Nanobody mutations against a DUF2007 domain-containing protein

The target was a DUF2007 domain-containing protein from Bacillota, or possibly one domain of it. Its site was a mostly helical surface, where leucines, isoleucines and a tyrosine lay alongside glutamates and other polar residues.

Target sequence: MELVHIQSGGKLDISLLKGILEENGIKTIVKSNHGQGFVIRAGNLFEEYHLFVQAENEVSAKELASLYSK

Starting nanobody: QVQLVESGGGLVQAGDSLRLSCAASGLTFSSYMTGWFRQAPGREREFVASIGRSGGSTYGTDSVKGRFAISRDNAKNTMYLQMNSLKPEDTAVYYCAAFRLRRGGTLLVYWGQGTQVTVSS

Folding the sequences together gives this model.
Amino acid sequence: MELVHIQSGGKLDISLLKGILEENGIKTIVKSNHGQGFVIRAGNLFEEYHLFVQAENEVSAKELASLYSK
Amino acid sequence: QVQLVESGGGLVQAGDSLRLSCAASGLTFSSYMTGWFRQAPGREREFVASIGRSGGSTYGTDSVKGRFAISRDNAKNTMYLQMNSLKPEDTAVYYCAAFRLRRGGTLLVYWGQGTQVTVSS
Repeated sequence: MELVHIQSGGKLDISLLKGILEENGIKTIVKSNHGQGFVIRAGNLFEEYHLFVQAENEVSAKELASLYSK
Repeated sequence: QVQLVESGGGLVQAGDSLRLSCAASGLTFSSYMTGWFRQAPGREREFVASIGRSGGSTYGTDSVKGRFAISRDNAKNTMYLQMNSLKPEDTAVYYCAAFRLRRGGTLLVYWGQGTQVTVSS
């Protein structure tokens, strides 16, 4: 089973995308950098989350992600 | 022919409420995920809230959580957005959308024409 990275971001943004993808029948795997370090943005520390899908769902996941992202 | 028609927009004061409606014809809402998007002048269209096909699962952005509530009535082919505690930054044209994945993975999206919401301070 090959996993493909779709999007990274904060907990709330990735949770939203995960919910949307799974509502449309796309299984997701979310991993965090928790315990591995933090991402610094505008001088603040943030946990970063990474969303993956199986390779056969890459096109569909990217289409849905683009609808919800700017 | 598919048609989504928004209504319920208008000019209100900060702190007021509005309820938007989206009536669909030419498609059956129960087969689609639906949602609200908005676009302010000079800005890109952004996601506001969406609701699953059965109406049980809802999703919304942080900026509207706790203030806006999305719902749908599949028997009436209608979706609603209850907007409470409106702020000037909520000023935008609000669009209804219905969408699903087609076989082959491409996204099928239908858009309404939009309804203007203007919130003065």

Every structure and outcome described here came from prediction, and none was measured. Residues are numbered sequentially along each chain, not by an antibody scheme, and belong to the nanobody unless marked as the target's.

In the starting model, framework residues F37, F47 and W111 together covered target L16, L67 and Y68. CDR1 and CDR2 met target E23, while CDR3 lay along the target helix bearing S60, E63 and L64. Each candidate was made from, and compared with, the best design up to that point, called the template.

1. G104S added a small polar side chain to a CDR3 glycine that had no lasting contact with the target. The candidate scored above the starting design and became the template. S104 made no lasting contact either, so the interface did not explain the gain.

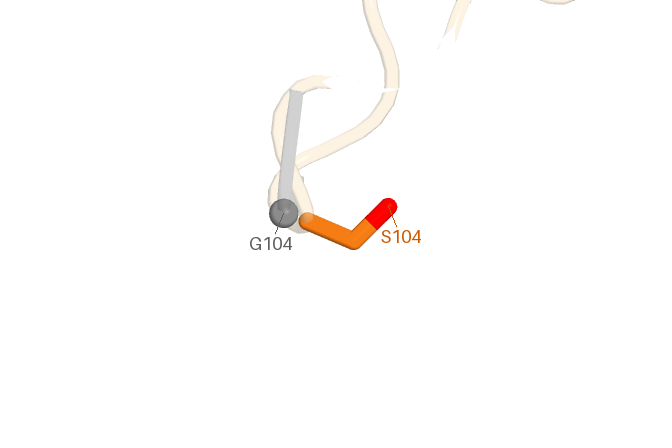
G104S, with no target residue near enough to draw; close-ups show the old side chain in gray, the new one in orange and any target residues in blue. These views use one predicted model apiece and draw its polar contacts as dashes; the text follows the consensus of the predictions, so the two can differ.

2. G105N replaced the next CDR3 glycine, whose backbone formed a hydrogen bond with target S60. Predicted affinity was lower, and G105 stayed. The asparagine bonded to the backbone of target E56 instead, and Y59 in CDR2 lost its hydrogen bond to target E23. A side chain here may have kept the loop from lying close against the helix.

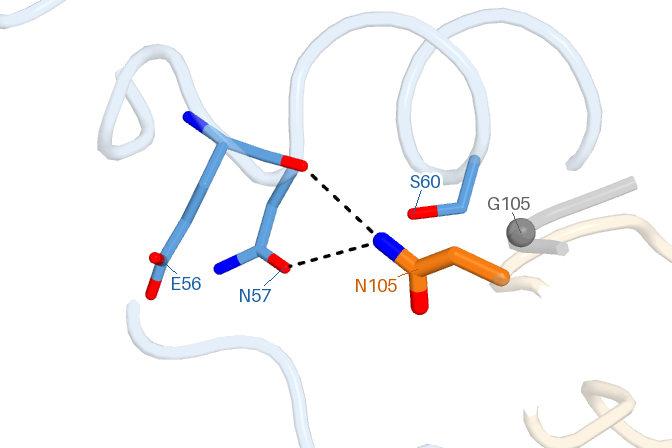
G105N, shown with target E56, N57 and S60.

3. S57T added a methyl group to a CDR2 serine that only grazed target E23. This candidate was a poorer predicted binder and was set aside. It could not be placed reliably on the target, leaving no contacts from which to infer a cause.

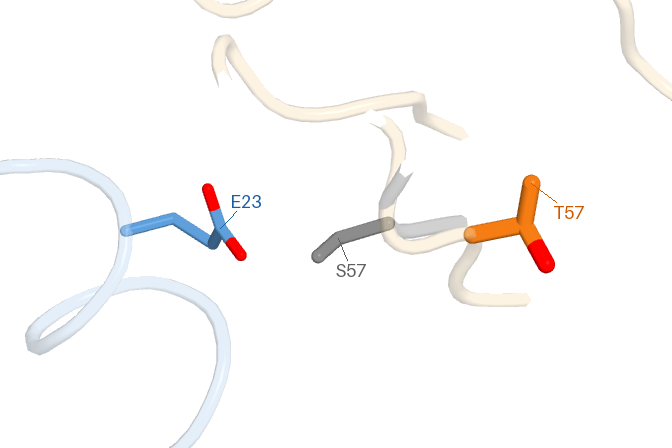
S57T, shown with target E23.

4. L101M exchanged a CDR3 leucine, which rested against target S60 and L64, for a longer, unbranched side chain. The mutation was expected to hurt binding, and the template was unchanged. The model settled on no dependable binding mode. Methionine is also hydrophobic, but its flexibility may have made it a less definite fit than a branched residue.

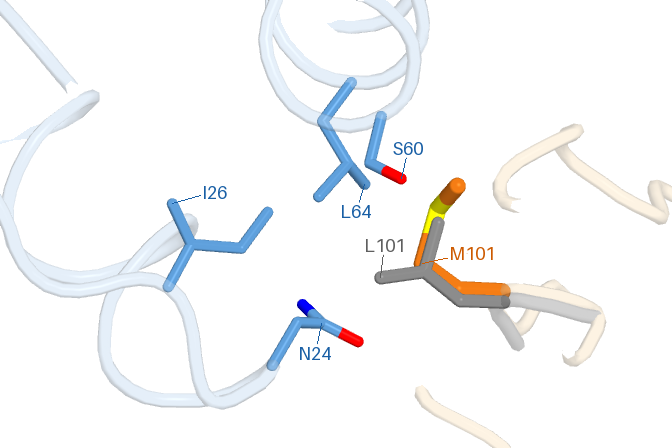
L101M among target N24, I26, S60 and L64.

5. S57T, F99H and L101I were made together. S57 had brushed target E23, F99 in CDR3 had packed against target L64, L67 and Y68, and L101 had met target S60 and L64. The combination was predicted to strengthen binding, and all three mutations entered the template. H99 kept the packing with target L67 and Y68 and added a hydrogen bond to that tyrosine, I101 lay against target N24 and S60, and T57 had no consistent contact. Elsewhere, F37 reached target Y68, S54 bonded to target E23 and T58 met target I20, while S50 let go of target Y68 and Y59 of target L16. Histidine may have taken over from S50 as the tyrosine's polar partner, but this candidate alone could not assign the credit to any one mutation.

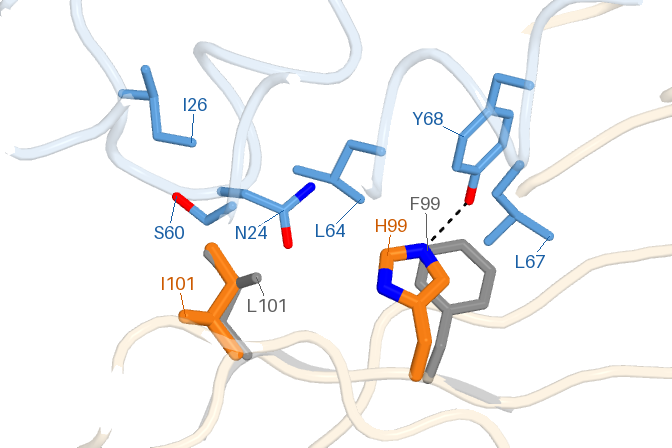
F99H and L101I, with target N24, S60, L64, L67 and Y68 among the residues drawn.

6. V109Q put a longer, polar side chain in place of a CDR3 valine that lightly touched target L67. The candidate scored far below the template and was dropped. Glutamine touched the same leucine just as lightly, but the backbone hydrogen bond between G105 and target S60 disappeared. The valine may therefore have mattered more for the shape of the loop than for direct contact.

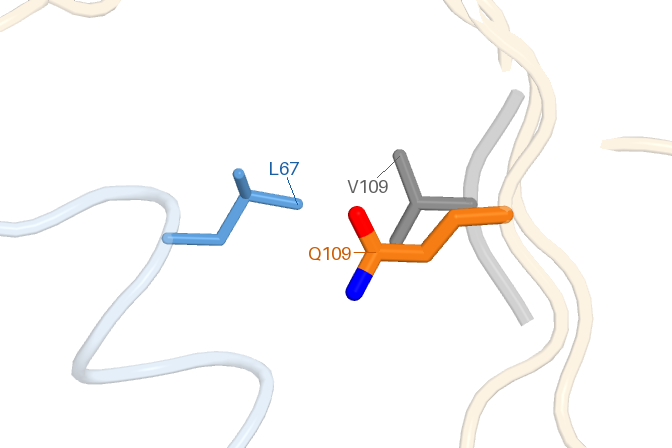
V109Q beside target L67.

7. I101Y introduced a large aromatic ring where isoleucine had rested against target N24 and S60. Predicted affinity was much lower, so I101 was retained. No well-defined complex emerged. The ring was plausibly too bulky to fit between these parts of the target without displacing CDR3.

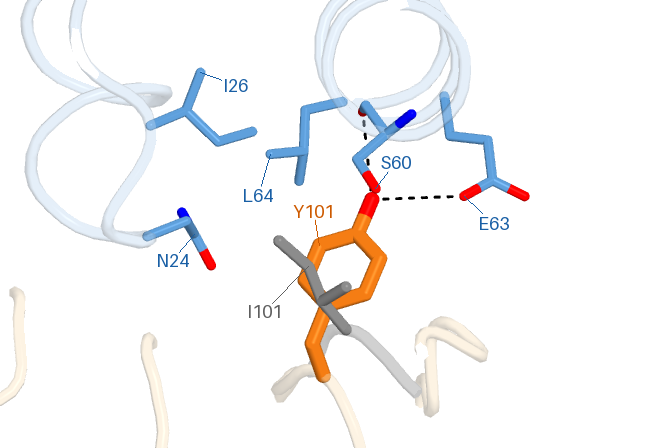
I101Y among target N24, I26, S60, E63 and L64.

8. H99F restored the original phenylalanine in place of the histidine that packed against target L67 and Y68 and hydrogen-bonded to the latter. The reversion was a far poorer predicted binder and was not kept. Its position on the target was uncertain. As a single change, it showed that the template's predicted binding depended on H99, perhaps because phenylalanine cannot make the same hydrogen bond. F99 had been compatible with a defined complex alongside S57 and L101, so its effect appeared to depend on the surrounding sequence.

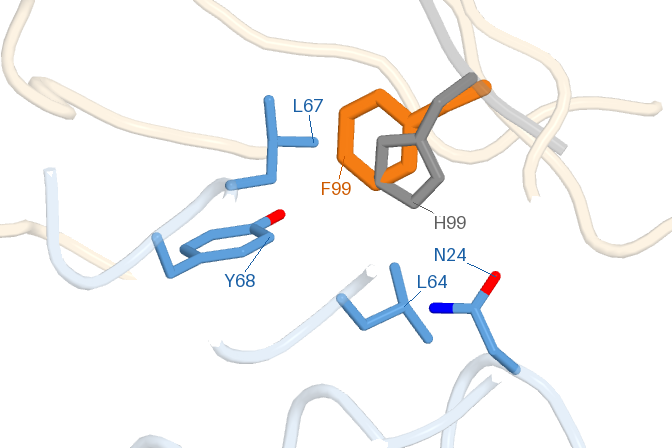
H99F, shown with target N24, L64, L67 and Y68.

9. I101D swapped the isoleucine next to target N24 and S60 for a short, negatively charged residue. This was predicted to weaken binding greatly, and the template stood. The prediction gave no trustworthy arrangement of the two proteins. A carboxylate would probably be costly to strip of water so near the hydrophobic target residues I26 and L64.

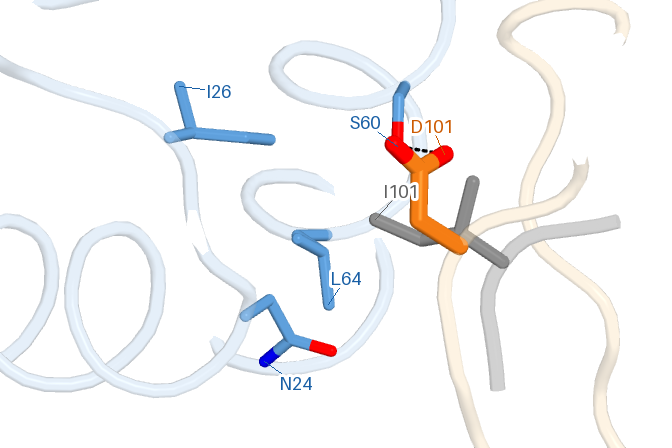
I101D among target N24, I26, S60 and L64.

10. H99L placed an aliphatic side chain where histidine had contacted target L67 and bonded to target Y68. The candidate scored far below the template, which kept H99. It found no reliable seat on the target. Together with the phenylalanine result, this suggested that hydrophobic bulk could not stand in for a ring able to form a hydrogen bond.

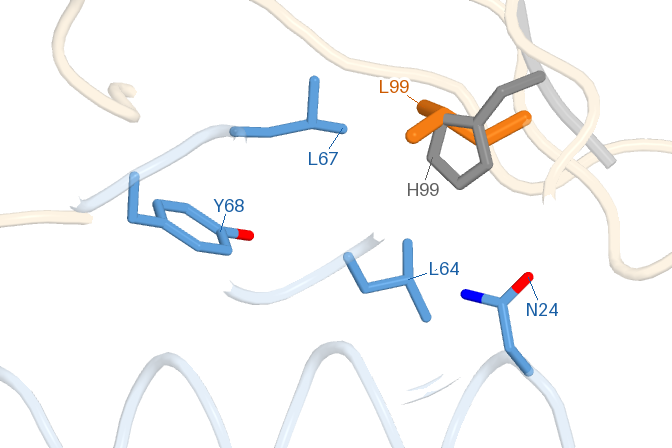
H99L, shown with target N24, L64, L67 and Y68.

11. G52A added a methyl group to a CDR2 glycine that scarcely reached target E23. This was a better predicted binder and became the template. A52 packed against the glutamate, S50 regained its packing with target Y68, and Y59 picked up contact with target L16 and a hydrogen bond to the backbone of target G19. The contacts of S54 with target E23 and T58 with target I20 were lost. The methyl probably filled a small gap and adjusted how CDR2 sat on the helix.

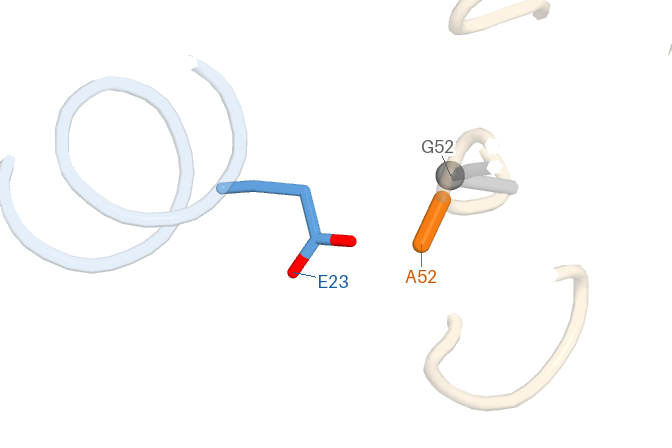
G52A beside target E23.

12. S50D brought a negative charge to a CDR2 position where serine lay against target Y68. Predicted affinity was lower, and the serine stayed. D50 both packed against the tyrosine and hydrogen-bonded to it, while M33 gained contact with target I20 and I101 with target N24. However, G105 lost its backbone bond to target S60. That loss, or the cost of partly burying a charge, may have outweighed the added contacts.

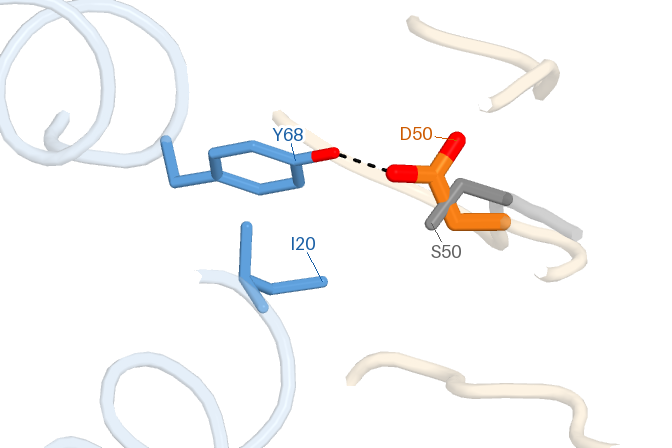
S50D, shown with target I20 and Y68.

13. A52N replaced the alanine resting on target E23 with a larger, polar amide. The mutation was expected to hurt binding severely and was not carried forward. N52 kept the packing and formed a hydrogen bond with the glutamate, but the S50 and Y59 contacts gained with alanine all vanished. There seemed to be room for a methyl group here, whereas an amide shifted its neighbors away from the target.

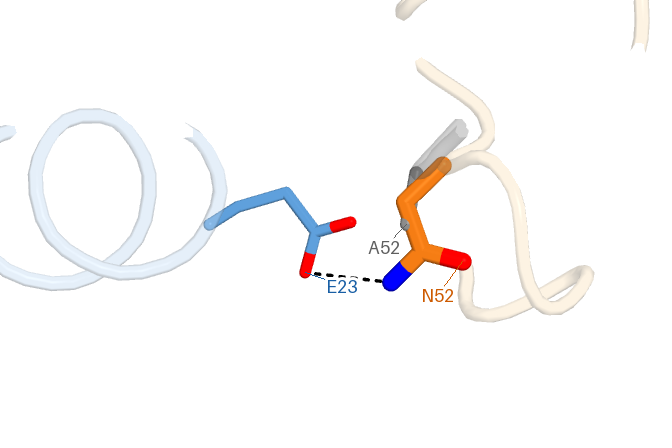
A52N beside target E23.

14. R53K exchanged one positive side chain for another in CDR2, where arginine made only marginal contact with target E23. Predicted affinity was essentially unchanged, and the template kept R53. Lysine's contact was equally marginal, consistent with a peripheral position that accepted either basic residue.

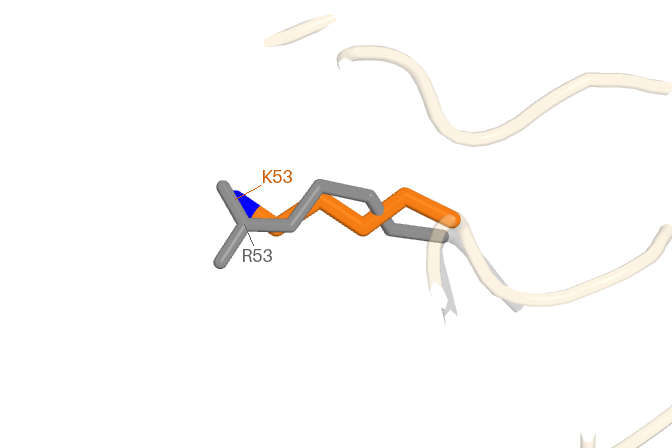
R53K, with no target residue close enough to be drawn.

15. I101Y, T106I and V109I changed CDR3 at three places. In this template I101 packed against target S60, T106 skimmed target V59 and E63, and V109 skimmed target L67. The candidate was a much poorer predicted binder, and none of its mutations was kept. Y101 packed against target S60 and L64 and hydrogen-bonded to target E63 and the backbone of target S60. I106 had no persistent contact, and I109 still only grazed target L67. M33 gained contact with target I20 and R53 bonded to the backbone of target E23, but the hydrogen bonds from Y59, G105 and L107 to target E23, S60 and E63, respectively, were lost. Tyrosine may have pushed the loop backbone off the helix, in keeping with its earlier result, although the other two mutations could have contributed.

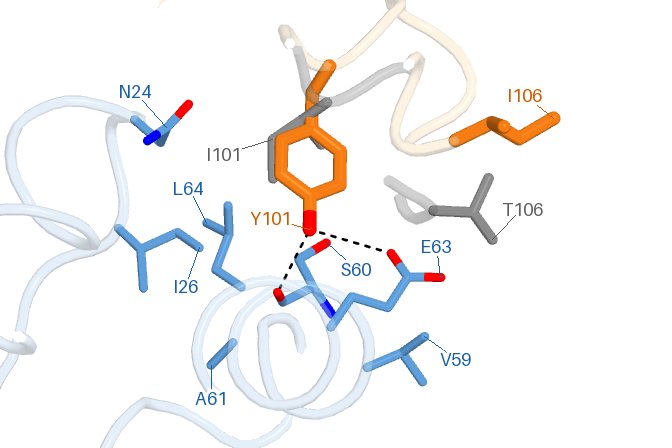
I101Y and T106I, with target V59, S60, E63 and L64 among the residues drawn.

16. I101G removed the side chain that lay against target S60. The candidate scored far below the template and was discarded. G101 made only glancing contact with target N24. Y59 lost its packing with target I20 and its bond to target E23, and H99 slid from target L67 to target L64. New contacts from M33 to target I20 and from the G105 backbone to target S60 did not compensate. Isoleucine probably served as a spacer that kept the surrounding interface in register.

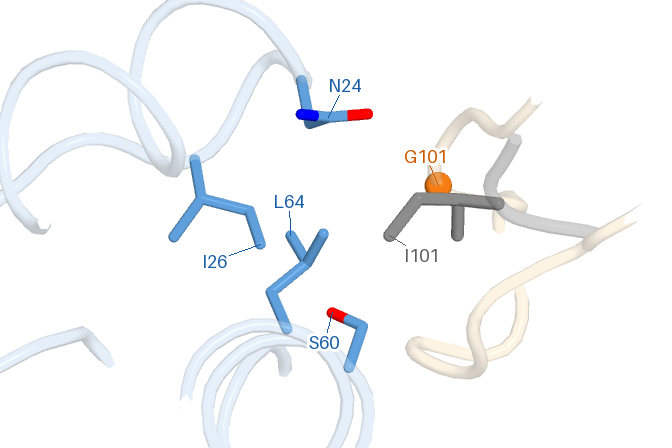
I101G among target N24, I26, S60 and L64.

The best design overall was candidate 11, which carried G52A, S57T, F99H, L101I and G104S. It was a far better predicted binder than the starting nanobody, and its interface was modelled with confidence.

Final nanobody: QVQLVESGGGLVQAGDSLRLSCAASGLTFSSYMTGWFRQAPGREREFVASIARSGGTTYGTDSVKGRFAISRDNAKNTMYLQMNSLKPEDTAVYYCAAHRIRRSGTLLVYWGQGTQVTVSS

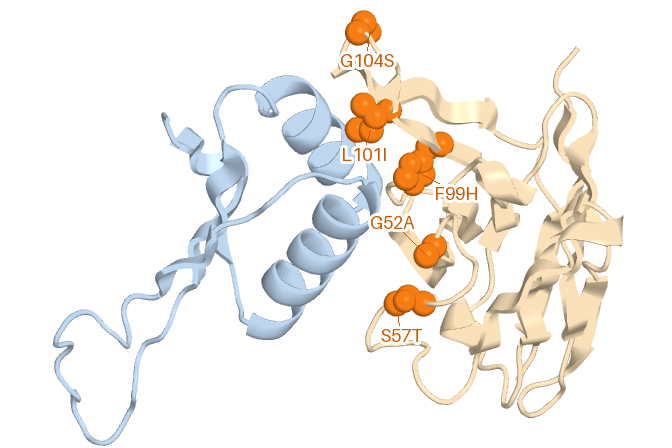
The whole final complex, with the target in pale blue, the nanobody in pale orange and the side chains that differ from the start as orange spheres.

Against this target, the predictions favored a hydrophobic cover over target L16, L64, L67 and Y68, supplied by F37, F47, L107 and W111, with M33 and Y59 engaging the helix bearing target E23. None of these nanobody residues was varied, so their roles rested on the modelled contacts alone. Among the positions tested, the predictions favored histidine at 99 to pack against and bond to target Y68, together with a compact, branched hydrophobic residue at 101. They also favored alanine at 52 against target E23, a small neutral serine at 50, valine at 109, and glycine at 105, which joined L107 in bonding the CDR3 backbone to the target. Serine at 104 was preferred without an evident contact, and position 53 accepted arginine or lysine.

The predictions disfavored acidic residues at 50 and 101, tyrosine, methionine or glycine at 101, purely hydrophobic replacements for H99, and amides at 52, 105 and 109. A new side-chain hydrogen bond was repeatedly a poor trade when it came at the expense of existing hydrogen bonds involving the backbone.